# Shaping a minibinder for a GspE/PulE family protein

The target is a segment of a GspE/PulE family protein from Gammaproteobacteria. Its binding site combines an exposed strand with neighbouring helices and loops.

Target sequence: GSGKSTTLYAILSALNTPGRNILTVEDPVEYELDGIGQTQVNTRVDMSFARGLRAILRQDPDVVMVGEIRDTETAQIAVQASLTGHLVLSTL

Starting minibinder, 84 residues: QSIIEYIKDLLKINNKITLPMAETEKEKRIVERVKEINEKYLKLYEKKIKKGEPATLILFFTNPKLDIDIDKVLSLAEKDIASQ

Here is the predicted structure of the unmutated complex.
Amino acid sequence: GSGKSTTLYAILSALNTPGRNILTVEDPVEYELDGIGQTQVNTRVDMSFARGLRAILRQDPDVVMVGEIRDTETAQIAVQASLTGHLVLSTL
Amino acid sequence: QSIIEYIKDLLKINNKITLPMAETEKEKRIVERVKEINEKYLKLYEKKIKKGEPATLILFFTNPKLDIDIDKVLSLAEKDIASQ
């Protein structure tokens, strides 16, 4: 895979311990990581990065990965999540 | 304004807000390591874009009060940067 997927998935795997709630929104999910709640973007049902990110933040995660930040709405949500106690990983 | 310029502004804001939150030397080091990592990833990204090469930018938004052991995460990022 690309460098972004390899590094991000290695970081998620290093953090993936019992009792830690790790959630992602991705387009697409490249491979499954046991114990991580991975959500795939699906425009057919209006599941965008921003909407997905808001939805997973309501689940009180410890770590959030947003597969890409392509707009200012998603960027703003990612930064605010980090200030409220979440580790946020992303790419451009 | 491009999305990359907007993200640069947000990274500056994140640093400005999180630096005063750091109370211990460990927490201050976390804030500085994250800032340095993001800056290095931005430089690598911009260098590749200038050359017309495919590029991916990895970003970290965090604060020093996370209840996780972030040293492993930051070490992985630093190793990745060194390999480029």
């Amino acid at each position: 895979g690309s460098g972004k997927s390899t590094t991000l998935y290695a970081i998620l795997s290093a953090l993936n311990t019992p009792g830690r709630n790790i959630l992602t929104v991705e387009d697409p999910v490249e491979y499954e990581l046991d114990g991580i709640g991975q959500t795939q973007v699906n425009t057919r049902v209006d599941m965008s990065f921003a909407r997905g990110l808001r939805a997973i933040l309501r689940q009180d995660p410890d770590v959030v990965m947003v597969g890409e930040i392509r707009d200012t709405e998603t960027a703003q949500i990612a930064v605010q999540a980090s200030l409220t106690g979440h580790l946020v990983l992303s790419t451009l | 304004q491009s999305i990359i310029e907007y993200i640069k502004d947000l990274l500056k804001i994140n640093n400005k807000i999180t630096l005063p939150m750091a109370e211990t030397e460990k927490e201050k080091r976390i804030v500085e390591r994250v800032k340095e990592i993001n800056e290095k990833y931005l430089k690598l990204y911009e260098k590749k874009i200038k050359k017309g090469e495919p590029a991916t930018l990895i970003l970290f938004f965090t604060n020093p009060k996370l209840d996780i052991d972030i040293d492993k995460v930051l070490s992985l990022a630093e190793k990745d940067i060194a390999s480029q």

The binder's strand pairs with the target's strand from Val88 to Leu92, while its first and third helices lie on either side. All structures and binding changes here come from computation, with no laboratory measurement. Each design modifies the best so far, called the incumbent, and every replacement is in the binder.

Design 1. Problem: What follows from Ile4 to Ala, Phe60 to Arg and Ile70 to Ala? Solution: A large loss is predicted. The complex cannot be modelled reliably, so the new contacts are unknown. Arginine may put a charge where Phe60 meets the target's hydrophobic Ile11 and Leu89, but either alanine could share the blame.

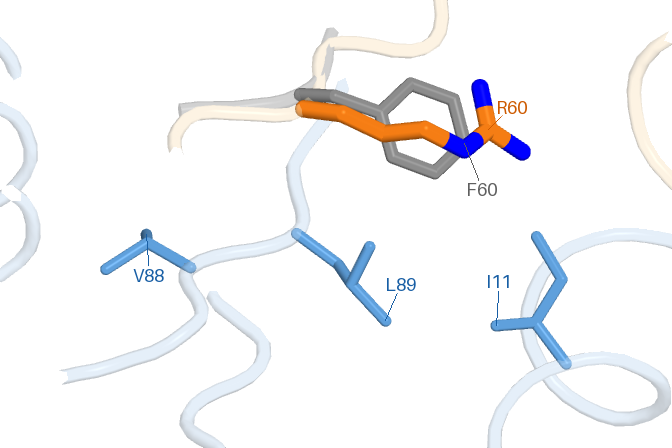
Phe60 to Arg near target Ile11, Val88 and Leu89, with the old side chain gray, the new orange and target residues blue. In every panel, a dashed line is a polar contact in that particular model; the text follows the consensus of the predictions, so the two can differ.

Design 2. Problem: How do Ile7 to Gln, Thr56 to Ile and Leu76 to Phe fare? Solution: Together they are predicted to be damaging. Gln7 reaches target Leu92 and Phe76 adds target Ala10, but position 56 loses target Thr91. Binder Ile3, Ile4 and Tyr6 also shed contacts, suggesting that the first helix sits less well.

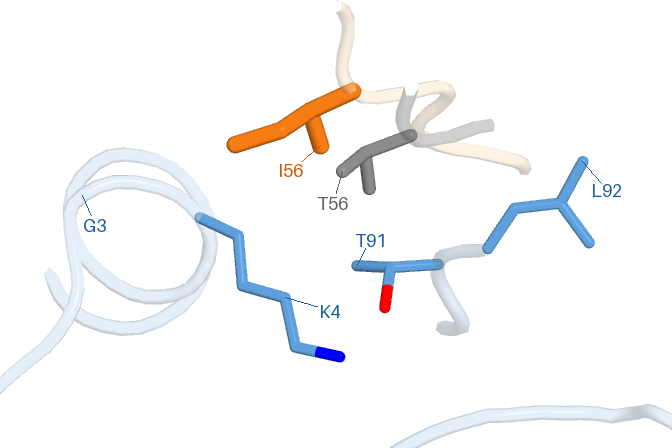
Thr56 to Ile beside target Lys4 and Thr91.

Design 3. Problem: What about Tyr45 to Met with Asp80 to Gln? Solution: The pair brings a predicted loss. Met45 still touches target Leu92, while Gln80, in the third helix, rests against target Thr7 without aspartate's hydrogen bond or charge. Binder Ile3 and Ile4 also lose target Leu92, and neither replacement can be singled out.

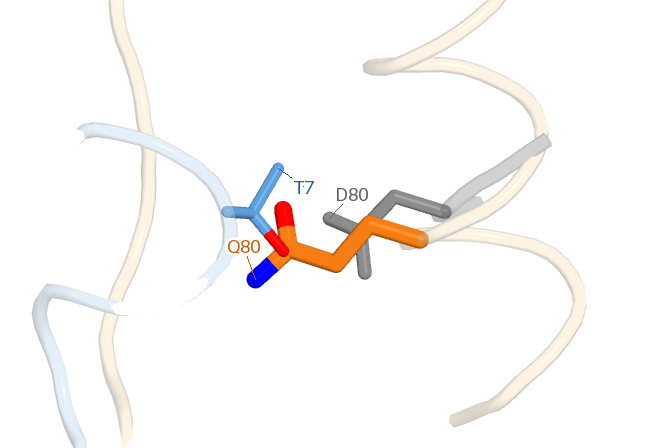
Asp80 to Gln beside target Thr7.

Design 4. Problem: Does Asp80 to Glu make a difference? Solution: It is predicted to be tolerated, with essentially no change, and the start remains the incumbent. Glutamate touches target Thr7 but loses the hydrogen bond, so the retained negative charge may matter more than that bond.

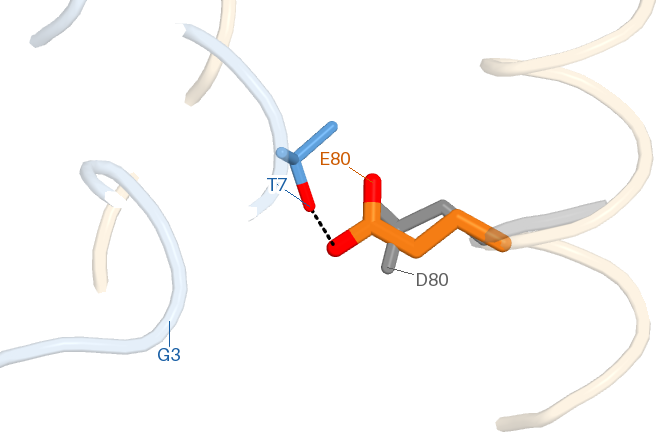
Asp80 to Glu near target Gly3 and Thr7.

Design 5. Problem: What does Phe60 to Val do in the strand? Solution: It yields a predicted gain and is carried forward. Valine keeps target Leu89 and gives up target Ile11. Less contact hardly explains a gain, but valine branches close to the backbone, a shape that suits strands and may steady this one.

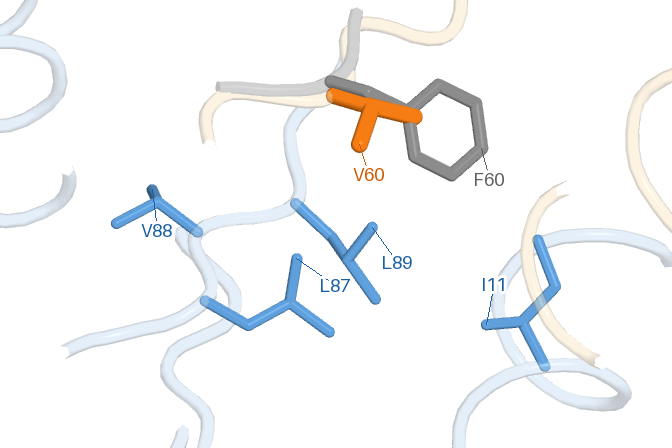
Phe60 to Val near target Ile11 and Leu89.

Design 6. Problem: How does the first helix take Ile4 to Phe? Solution: The replacement is predicted to be advantageous and joins the incumbent. Both side chains lie against target Leu92, at the end of the paired strand. The broader ring plausibly covers that leucine more fully.

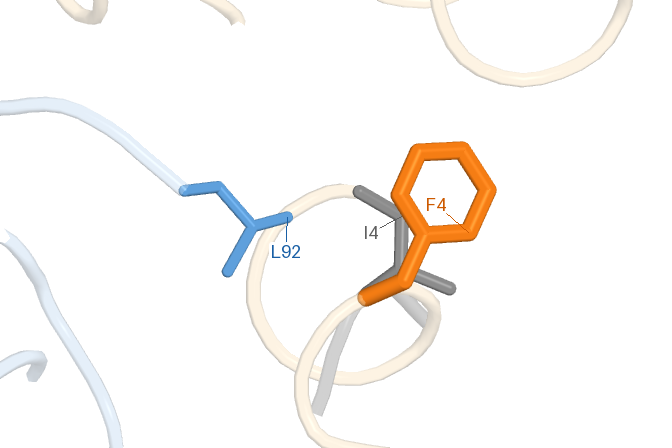
Ile4 to Phe beside target Leu92.

Design 7. Problem: One turn along, what comes of Ile7 to Gly? Solution: The result is a large predicted loss. In the incumbent, Ile7 nestles against target Ile69, whereas glycine only grazes target Leu92. Binder Ile3 also loses the target loop from Ile69 to Asp71. Glycine probably both leaves a cavity and loosens the helix.

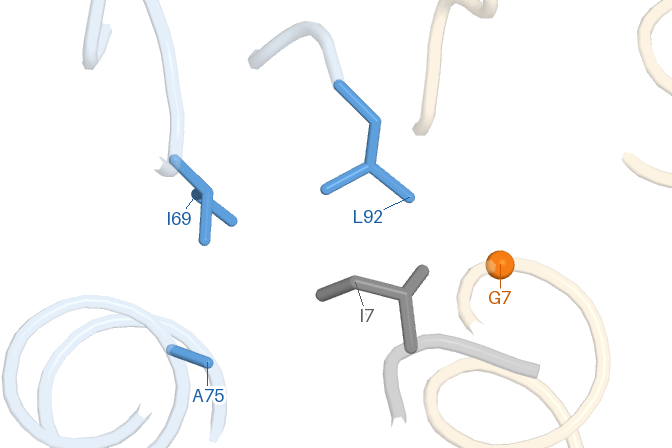
Ile7 to Gly among target Ile69, Ala75 and Leu92.

Design 8. Problem: What happens with Ile3 to His and Ile58 to Trp? Solution: They are predicted to be severely damaging. Trp58 spreads across target Lys4, Thr7, Leu8 and Thr91. Ile3 spans target Ile69 to Thr72 plus Leu92, but histidine keeps only Arg70, with a hydrogen bond to its backbone. That lost packing may be responsible, though the bulky tryptophan could contribute.

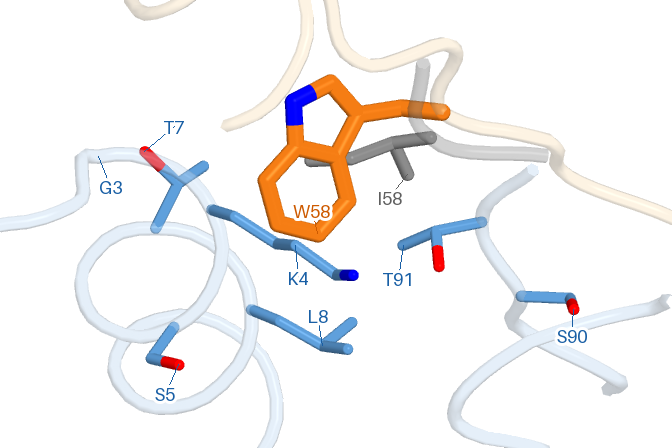
Ile58 to Trp near target Lys4, Thr7, Leu8 and Thr91.

Design 9. Problem: Where does Asp80 to Tyr lead? Solution: It leads to a predicted loss. Tyrosine touches target Thr7 without the hydrogen bond. Glutamate does the same at no apparent cost, so the missing charge or the ring's bulk is the likelier cause.

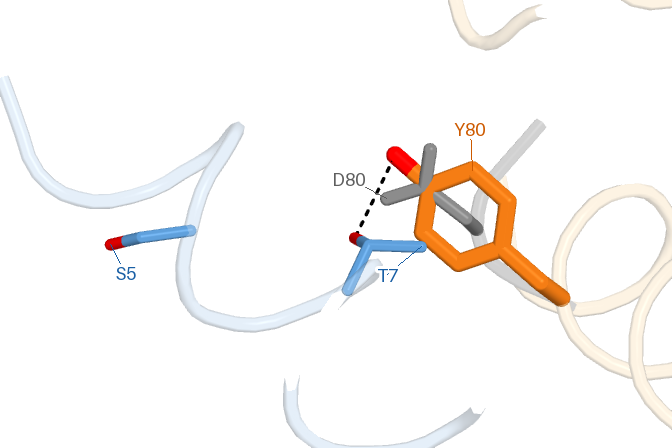
Asp80 to Tyr near target Ser5 and Thr7.

Design 10. Problem: What is the effect of Ile3 to Leu? Solution: A gain is predicted, making this the incumbent. Leucine meets the same target residues, Ile69 to Thr72 and Leu92. Nearby, binder Ile7 gains target Leu92 as Tyr45 loses it, so the different branching may let the helix settle more comfortably.

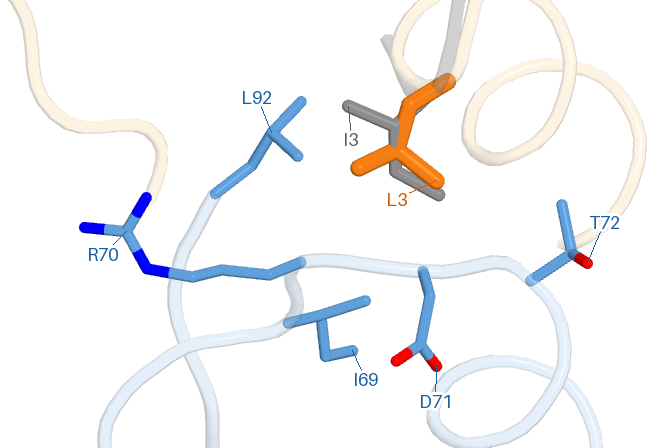
Ile3 to Leu beside target Ile69 to Thr72 and Leu92.

Design 11. Problem: And Leu3 to His on its own? Solution: This is predicted to be strongly damaging. Histidine hydrogen-bonds to the backbone of target Ile69, but its packing shrinks to target Arg70. A polar bond seems a poor substitute for an aliphatic side chain fitted along this loop.

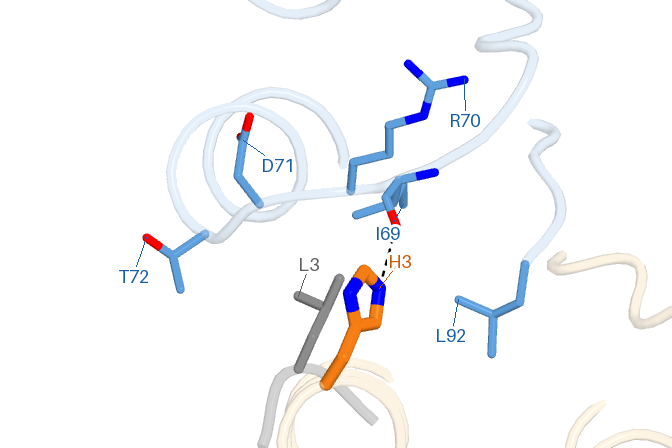
Leu3 to His beside target Ile69 to Thr72 and Leu92.

Design 12. Problem: How does the strand respond to Leu59 to Thr? Solution: The predicted loss is large. The backbone hydrogen bond to target Ser90 survives, but packing against target Ser90 and Thr91 disappears, and binder Phe61 no longer packs against target Ala78 and Val88. Threonine generally suits strands, yet appears too small or polar here.

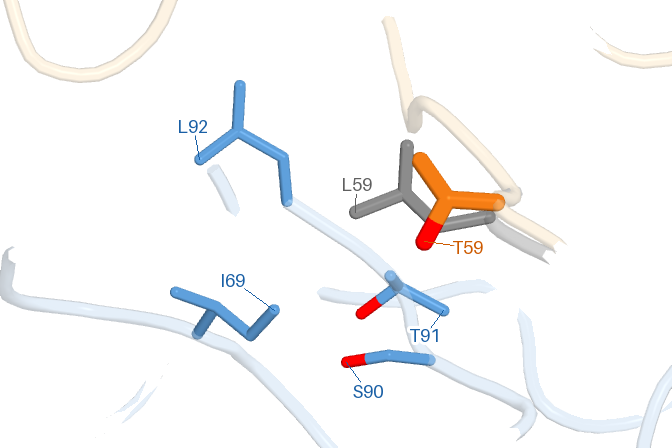
Leu59 to Thr near target Ile69, Ser90 and Thr91.

Design 13. Problem: What do Tyr6 to His, Thr18 to Asn and Leu66 to Phe produce? Solution: The combination is predicted to be damaging. His6 keeps target Thr72 but loses Ala75 and Gln76, and Asn18 gives up a faint touch on target Leu83. Phe66 adds target Asp62. Thinner coverage of the target helix is a possible cause, although no replacement is isolated.

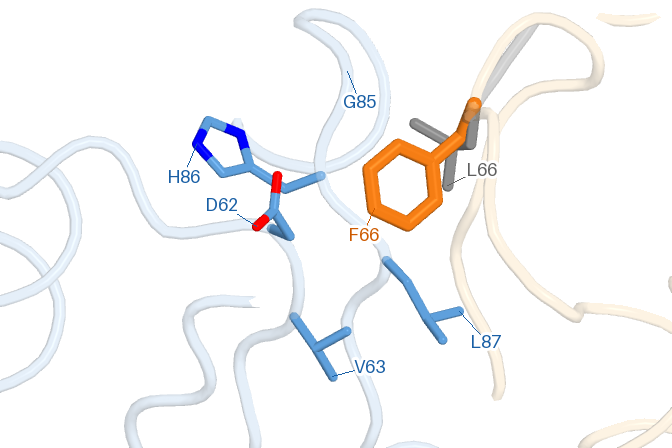
Leu66 to Phe near target Asp62, Gly85, His86 and Leu87.

Design 14. Problem: How do Asn14 to His and Leu76 to Ile compare with the incumbent? Solution: They give a predicted gain, and both are kept. His14 hydrogen-bonds to target Ser82, which the incumbent's asparagine only brushes. Ile76 holds target Ile11 and adds Ala10. Either the polar contact or the extra hydrophobic packing could be helping.

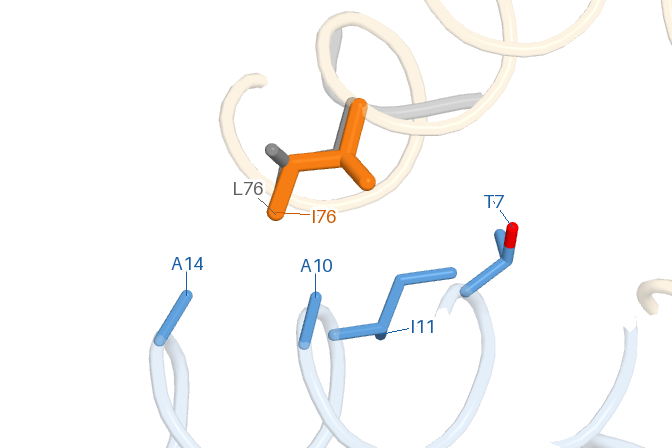
Leu76 to Ile beside target Ala10 and Ile11.

Design 15. Problem: What results from Tyr45 to Val with Phe61 to Gln? Solution: A loss is predicted. Val45 forfeits a marginal contact with target Leu92. Gln61 still touches target Val79 and keeps its backbone bond to target Val88, but no longer packs against the latter. A polar amide probably suits these valines poorly, though the two effects cannot be separated.

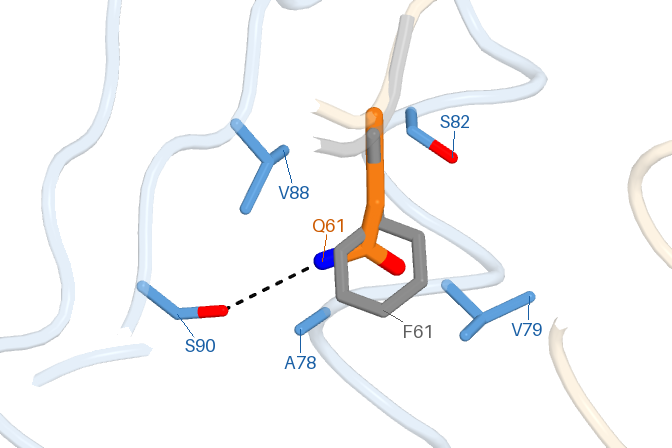
Phe61 to Gln near target Val79 and Val88.

Design 16. Problem: What about Leu57 to Ala, Thr62 to His and Leu66 to Ile? Solution: The set is predicted to be advantageous and becomes the incumbent. Ala57 stops packing against target Leu92 but retains their backbone bond. His62 settles against target Leu87, while Ile66 trades that residue for target His86. Binder Ile58 and Phe61 gain target Leu8 and Ile69 respectively, so the whole strand may fit better.

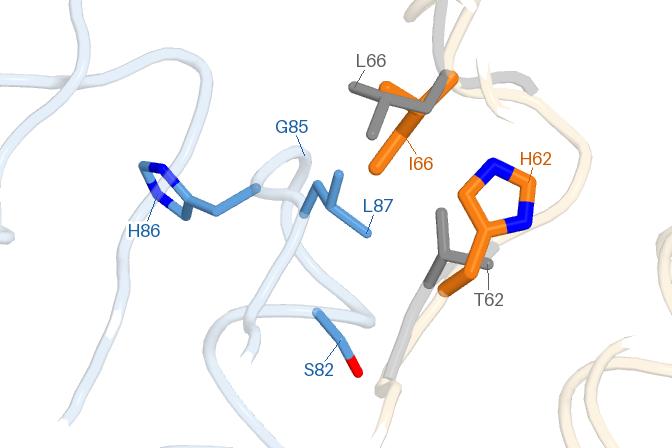
Leu66 to Ile and Thr62 to His near target Gly85, His86 and Leu87.

Design 17. Problem: Does Tyr6 to Phe matter? Solution: The predicted effect is neutral, so tyrosine stays. Phenylalanine keeps target Thr72 and Ala75 and exchanges the hydrogen bond to target Gln76 for packing. The ring appears to count for more than the hydroxyl.

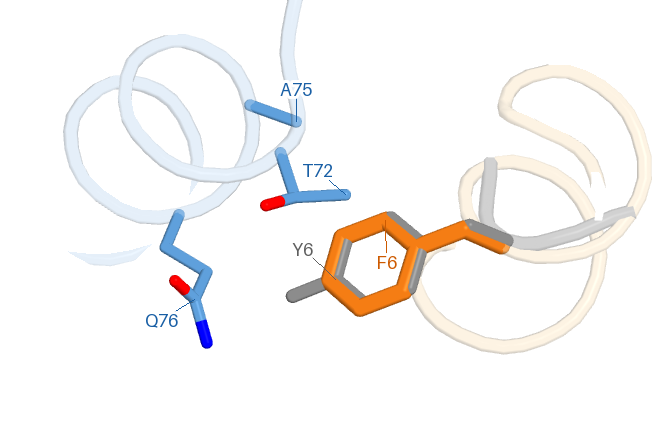
Tyr6 to Phe beside target Thr72, Ala75 and Gln76.

The best overall is design 16, with a confidently modelled interface and a large predicted gain over the start. It carries Leu3, Phe4, His14, Ala57, Val60, His62, Ile66 and Ile76.

Final sequence: QSLFEYIKDLLKIHNKITLPMAETEKEKRIVERVKEINEKYLKLYEKKIKKGEPATAILVFHNPKIDIDIDKVLSIAEKDIASQ

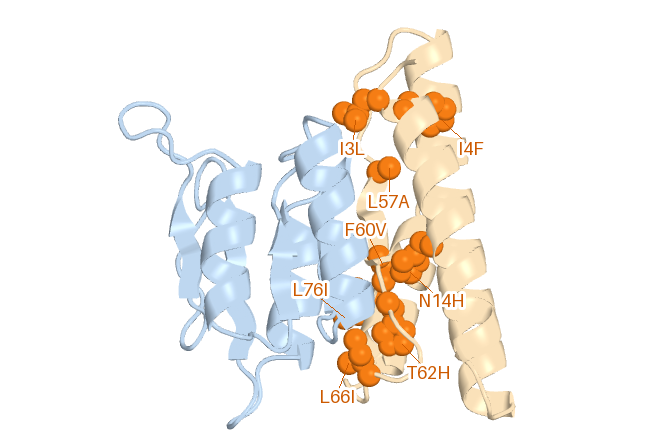
The final complex, with the target pale blue, the binder pale orange and side chains that differ from the start as orange spheres.

For this target, the predictions favor a binder strand whose positions 57, 59 and 61 form backbone bonds with target Leu92, Ser90 and Val88. They prefer leucine at 59, valine at 60 and probably a hydrophobic ring at 61, while 57 can be small, at least alongside His62 and Ile66.

In the binder's first helix, they favor Leu3 and Ile7 against the target loop from Ile69 to Asp71, Phe4 over target Leu92, and tyrosine or phenylalanine at 6. Binder His14 and Ile76 are favored as a pair. Position 80 does best with an acid, consistent with the final model's salt bridge between Asp80 and target Lys4.

The clearest choices to avoid are histidine at 3, glycine at 7, threonine at 59 and tyrosine at 80, each a predicted loss on its own. Arginine at 60 and glutamine at 61 are also suspect, though they appear only alongside other replacements.